Biochemist: A tryptophan sits among the helical residues of this site, on a WXG100 family type VII secretion target from the Terrabacteria group.

The target sequence is: MVRIKVTPEQVRQVSGEFKRASGDSQQLVARLQQAVNNLQPDWEGMTQQKFYSDFQQWQTSMRNFVELLNSISQQLDAIAARFEAADKG

The starting 70-residue minibinder is: DDVKAALRLIKKLKKANKMQSKFTSFGERYPGKSGKEIEEDLEELEKISKKTRKVLEELDKSLKESEKSQ

Structure prediction before any mutation:
């Protein structure tokens, strides 16, 4: 793997890694939501309410994280295209 | 400027990773075996977060060197 020079191919490879990471993270977050939902009938009281509130905040942050990873992938693809255009011009 | 845009992405990713890591011990608060499954999923998310940060930091280095050679 060439790491000395930045090429459009290397930028696209990194973009693919971020896109894959976004998808994997989304699946893991969905599994965590399901696991937490399965605990809901067993948890009652004030501590339970605080836990679910903290989990909701975490869930929002993770959705933003998943979207950020995908956005990085899209922006890296655009950067790679500009590098290719500059080389041809 | 494409290099500066990439640097802004690195900054955003570092902030998001900080927020994610606040819950890496999330499963340790659960009693029993279902907490173990949650802990394993959180560990996998942490691995993804570390890998993506490392890759982006390496790209950041390469982009800065490319900018100097203009």
């Amino acid at each position: 793997m060439v790491r000395i020079k930045v090429t459009p191919e290397q930028v696209r490879q990194v973009s693919g890694e971020f896109k894959r990471a976004s998808g994997d993270s989304q699946q893991l977050v969905a599994r965590l939501q399901q696991a937490v939902n399965n605990l809901q009938p067993d948890w009652e009281g004030m501590t339970q309410q605080k836990f679910y509130s903290d989990f909701q905040q975490w869930q929002t942050s993770m959705r933003n994280f998943v979207e950020l990873l995908n956005s990085i992938s899209q922006q890296l693809d655009a950067i790679a295209a500009r590098f290719e255009a500059a080389d041809k011009g | 400027d494409d290099v500066k845009a990439a640097l802004r992405l690195i900054k955003k990713l570092k902030k998001a990773n900080k927020m994610q890591s606040k819950f890496t011990s999330f499963g340790e608060r659960y009693p029993g075996k279902s907490g173990k499954e949650i802990e394993e999923d959180l560990e996998e998310l942490e691995k993804i977060s570390k890998k993506t940060r490392k890759v982006l930091e390496e790209l950041d280095k390469s982009l800065k060197e490319s900018e100097k050679s203009q």

How do they meet?

Structural biologist: Every structure and outcome here comes from computational prediction, judged at the interface, rather than measurement. That tryptophan, target Trp58, touches both binder helices, through Phe23 on the first and Leu42 and Leu45 on the second. Tyr30, in the binder's connecting loop, rests against target Leu39, Trp43 and Phe51.

Biochemist: What do D41H and L45K do together?

Structural biologist: The variant ranks lower than the start and has no reliable pose. Binder Asp41 loses the charge that pairs with target Arg31, while lysine replaces a leucine nestled against target Leu28, Trp58 and Met62. Either change could be responsible.

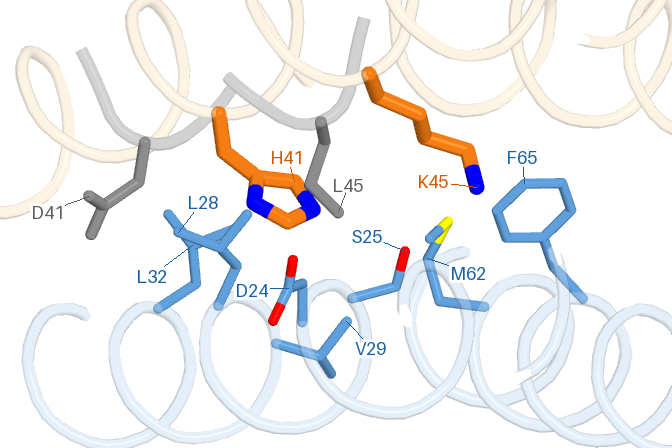
L45K and D41H laid onto the earlier pose near target Leu28, Leu32 and Met62, with old side chains gray, new ones orange and target residues blue. Here and below, any dashes link polar atoms that lie close in one sampled model; the description keeps to bonds found in a majority of the models.

Biochemist: And L13M with L59M?

Structural biologist: That pair underperforms in silico. In the start, binder Leu13 lies against target Phe18, Leu68 and Ile72, while binder Leu59 grazes target Val14 and Leu76. Flexible methionines may fit less snugly, but the variant's placement is too uncertain to tell.

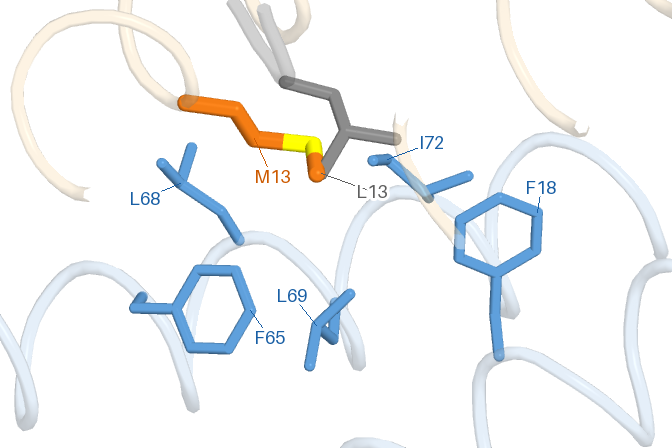
L13M beside target Phe18, Leu68 and Ile72.

Biochemist: What about F23K, L42F and V55R?

Structural biologist: This variant ranks higher and becomes the running best. Binder Arg55 trades valine's contact with target Val14 for a salt bridge to Glu17. Binder Phe42 presents a larger, aromatic surface to target Leu32 and Trp58, perhaps compensating as position 23 lets go of that tryptophan. No single mutation can take the credit.

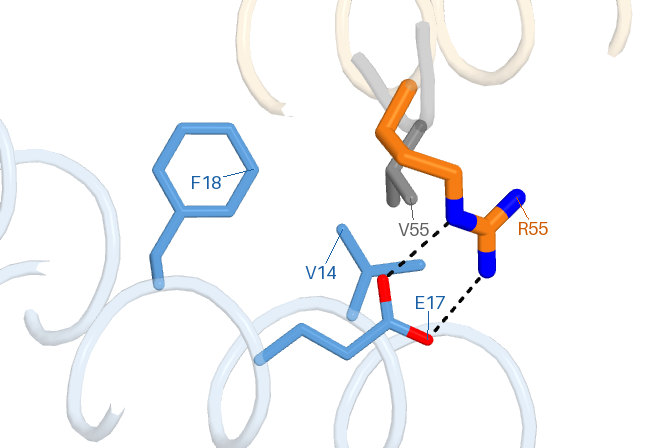
V55R beside target Val14, Glu17 and Phe18.

Biochemist: On that background, how do N17R and L45N fare?

Structural biologist: They are expected to hurt. Binder position 17 has no stable contact either way. Binder Asn45 hydrogen-bonds to target Ser25 but no longer reaches Trp58, which suggests a poor exchange for leucine's nonpolar packing.

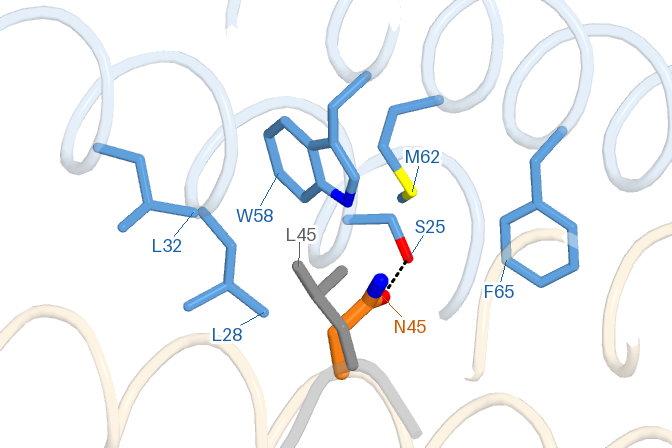
L45N among target Ser25, Leu28, Trp58 and Met62.

Biochemist: And L59Y alone?

Structural biologist: It is predicted to bind worse. In the running best, Leu59 on the binder's second helix touches target Leu76. Tyrosine may be too bulky or polar there, though there is no dependable pose to confirm it.

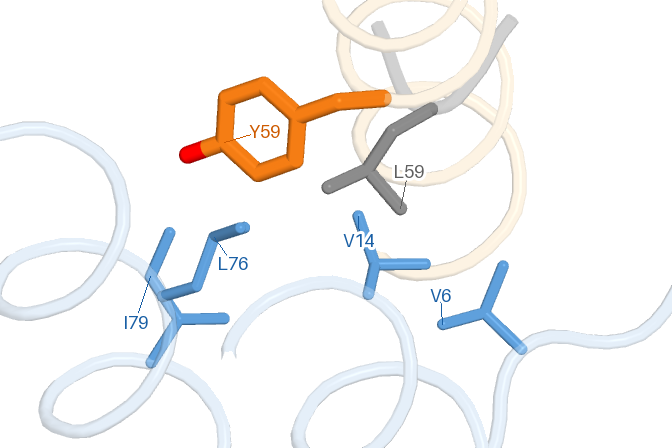
L59Y near target Val6, Val14, Leu76 and Ile79.

Biochemist: What does R29K do?

Structural biologist: It ranks far higher and is carried forward. At the end of the binder's first helix, Arg29 leans on target Trp43, whereas lysine finds no lasting partner. The binder shifts, bringing its Asp2 against target Phe83 and its Ala6 against target Ile79 and Phe83. That distant packing may contribute, but the local contacts don't explain the gain.

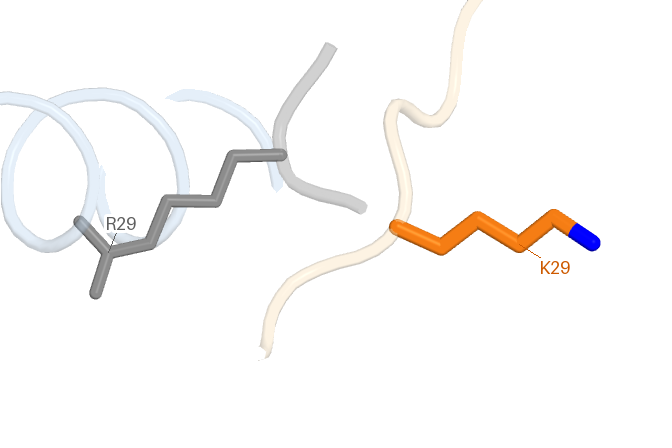
R29K with the old binder laid onto the new pose and no target residue close enough to draw.

Biochemist: How about L13E with Y30M?

Structural biologist: They are predicted to be highly damaging, and the pose moves. Binder position 13 gives up target Ile72 and Gln75, its glutamate merely brushing Leu68. Binder Met30 keeps target Leu39 and Phe51 but loses Trp43. Both a charge on a greasy surface and a missing ring could be costly.

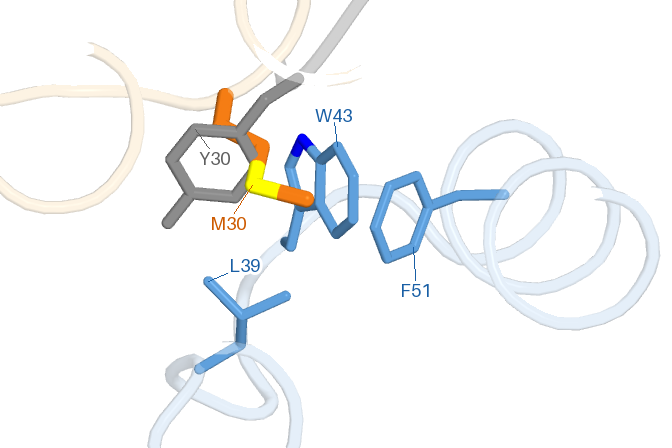
Y30M beside target Leu39, Trp43 and Phe51.

Biochemist: And Y30Q by itself?

Structural biologist: It ranks far lower. Glutamine retains target Phe51 but loses Leu39 and Trp43, and binder Ala6 comes away from target Ile79 and Phe83. This isolated change suggests that the loop needs tyrosine's broad ring to span its hydrophobic patch.

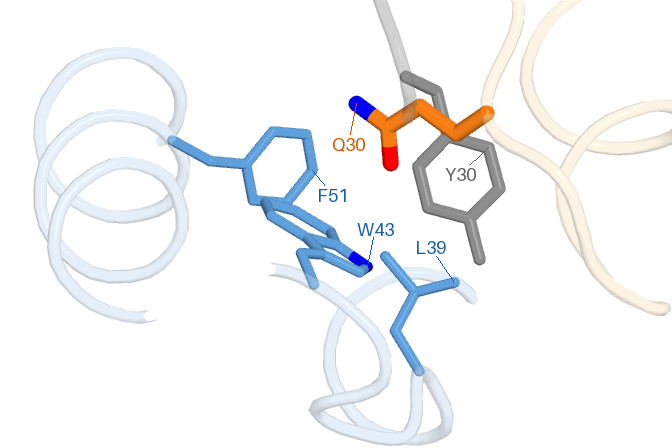
Y30Q beside target Leu39, Trp43 and Phe51.

Biochemist: What happens with A16F and L45A?

Structural biologist: The variant underperforms badly in silico. Binder Phe16 reaches target Ser61 and Phe65 instead of Leu68. Binder Ala45 keeps target Met62 but falls short of Ser25, Leu28 and Trp58, probably leaving a hollow in the interface.

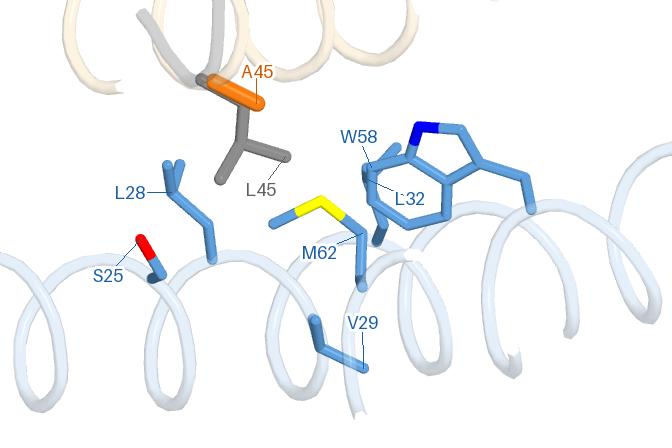
L45A among target Ser25, Leu28, Trp58 and Met62.

Biochemist: And N17E, L45Q and I48A?

Structural biologist: Predicted binding is much worse, with no trustworthy pose. Binder position 17 gains a charge near target Phe18 and Phe65, position 45 turns polar, and position 48 loses the bulk that meets target Ala21. Each could weaken hydrophobic packing.

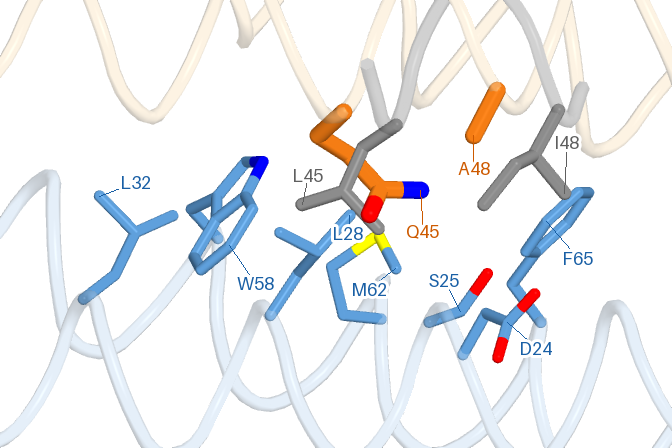
L45Q and I48A near target Asp24, Leu28 and Trp58.

Biochemist: What of A6G, N17H and L59E?

Structural biologist: Together they are expected to hurt greatly. The variant cannot be placed with confidence, so explanations are tentative. Glycine removes the binder methyl group touching target Ile79 and Phe83 and may loosen the helix. Histidine adds bulk near target Phe65, and glutamate brings charge toward target Val6 and Leu76.

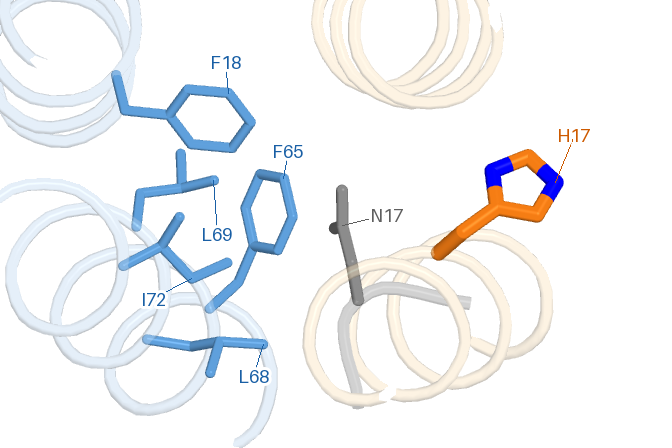
N17H laid onto the earlier pose near target Phe18, Phe65 and Leu68.

Biochemist: How does L45F do alone?

Structural biologist: It ranks far below the running best. The ring keeps leucine's partners and adds target Val29 and Leu32, while binder Phe42 loses target Phe55. The contacts don't readily explain so large a drop. Crowding is plausible, and a space suited to leucine's size and nonpolar character would also fit the other substitutions here.

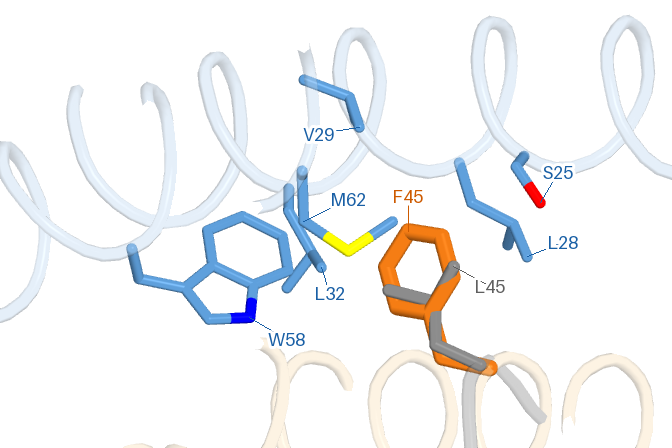
L45F among target Val29, Leu32, Trp58 and Met62.

Biochemist: And G27I with S66F?

Structural biologist: This variant outperforms the running best in silico and replaces it. Near the binder's C-terminus, Phe66 exchanges serine's hydrogen bond to the backbone of target Val6 for nonpolar contact with Val6 and Phe83. Binder Ile27 only skims target Phe51. The pose also shifts: binder Asp2 gains a backbone hydrogen bond to target Gln75, and binder Ala6 loses its packing. The new ring looks useful, but the mutations aren't tested separately.

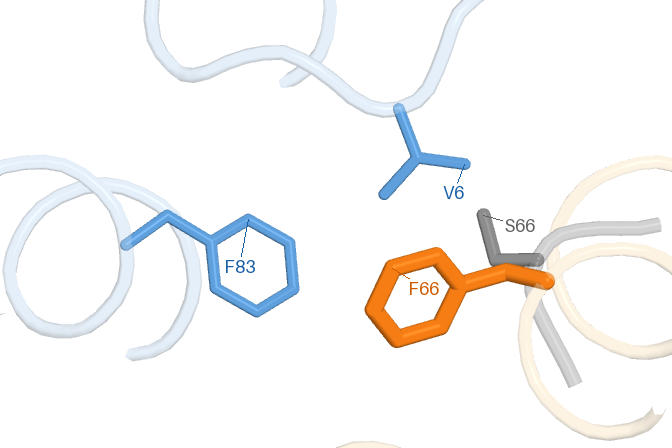
S66F beside target Val6 and Phe83, with the old binder laid onto the new pose.

Biochemist: From there, what do A16S, T24R and S34I do?

Structural biologist: They are predicted to be very damaging. On the binder's first helix, Ser16 loses alanine's contact with target Phe65, and Arg24 loses threonine's hydrogen bond to target Trp58. In the binder's loop, Ile34 picks up target Phe51, apparently without making up the difference.

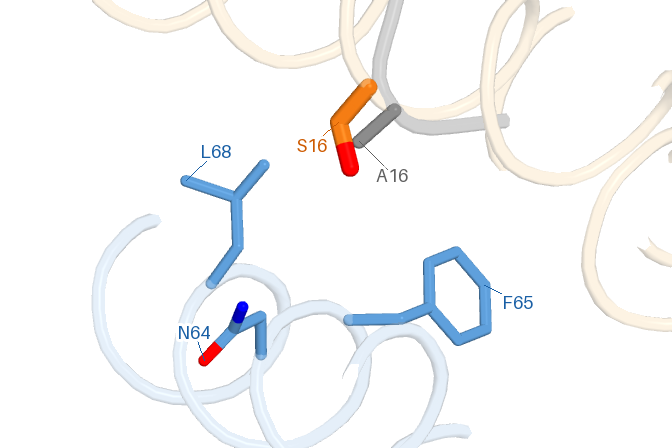
A16S near target Asn64, Phe65 and Leu68.

Biochemist: What about Q20N with P31S?

Structural biologist: That pair ranks much lower. The shorter binder Asn20 still touches target Met62 and Phe65 but misses Ser61, and binder Lys23 loses its hydrogen bond to target Gln57. Binder position 31 has no persistent contact either way, though proline's rigidity may help shape the loop.

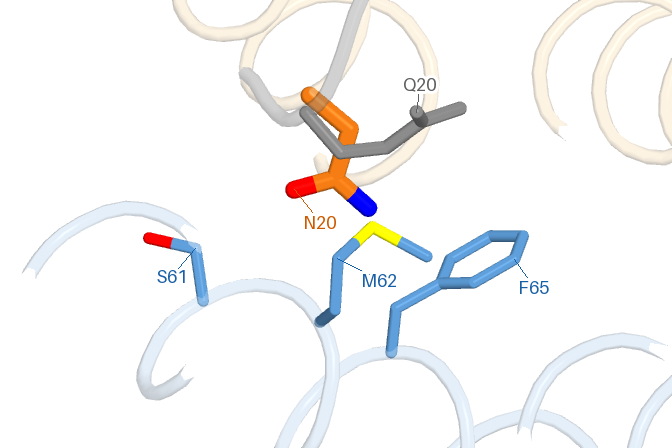
Q20N beside target Ser61, Met62 and Phe65.

Biochemist: And A16S, Q20N and P31S together?

Structural biologist: They are predicted to bind far worse. Binder Ser16 only grazes target Ser61 and Phe65, and binder Asn20 retains just target Met62. The salt bridge that binder Lys29 makes with target Asp54 in the running best also disappears. Poorer coverage of Phe65 may contribute.

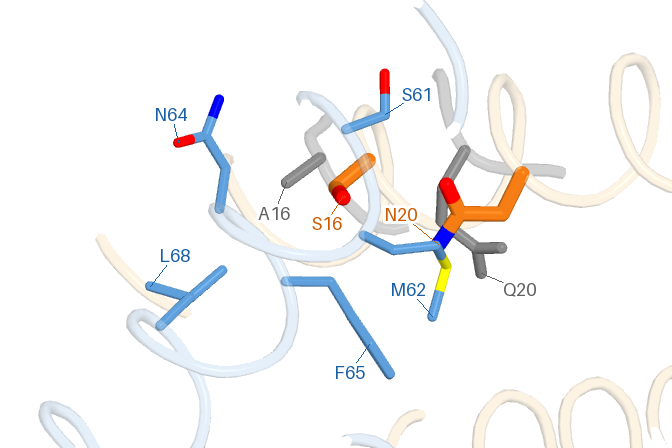
Q20N and A16S near target Ser61, Met62 and Phe65.

Biochemist: Which design is best overall?

Structural biologist: The one carrying F23K, G27I, R29K, L42F, V55R and S66F. It ranks far above the start, and its interface is confidently predicted.

Its sequence is: DDVKAALRLIKKLKKANKMQSKKTSFIEKYPGKSGKEIEEDFEELEKISKKTRKRLEELDKSLKEFEKSQ

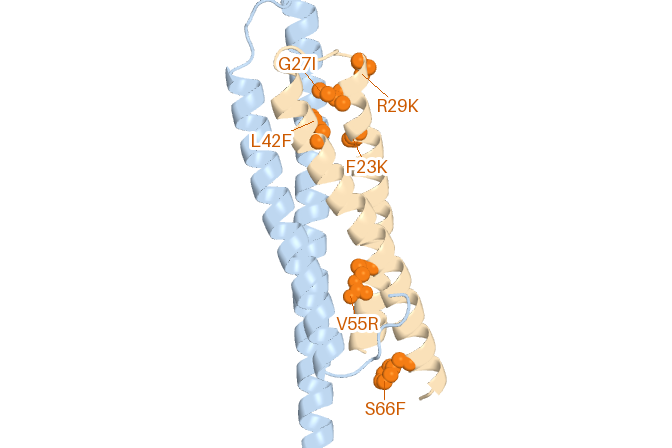
The whole final complex, with the target pale blue, the binder pale orange and side chains that differ from the start as orange spheres.

Biochemist: So what does this target want from a binder?

Structural biologist: The predictions favor a long, closely fitted hydrophobic face. The clearest cases are leucine at binder position 45, against target Leu28 and Trp58, tyrosine at 30, against target Phe51, and leucine at 59, against target Leu76. Lysine is strongly favored over arginine at 29, for uncertain reasons.

With less certainty, combined mutations support binder Leu13, Ala16 and Gln20 around target Phe65, binder Thr24 and Phe42 beside target Trp58, and binder Phe66 against target Val6 and Phe83. Charges appear to suit places with a partner, as where binder Asp41 and Arg55 meet target Arg31 and Glu17.

The predictions argue against putting polar or charged groups in place of the packing leucines, removing the ring at binder position 30, or enlarging positions 45 and 59. A bigger side chain can touch more of this target and still rank far lower.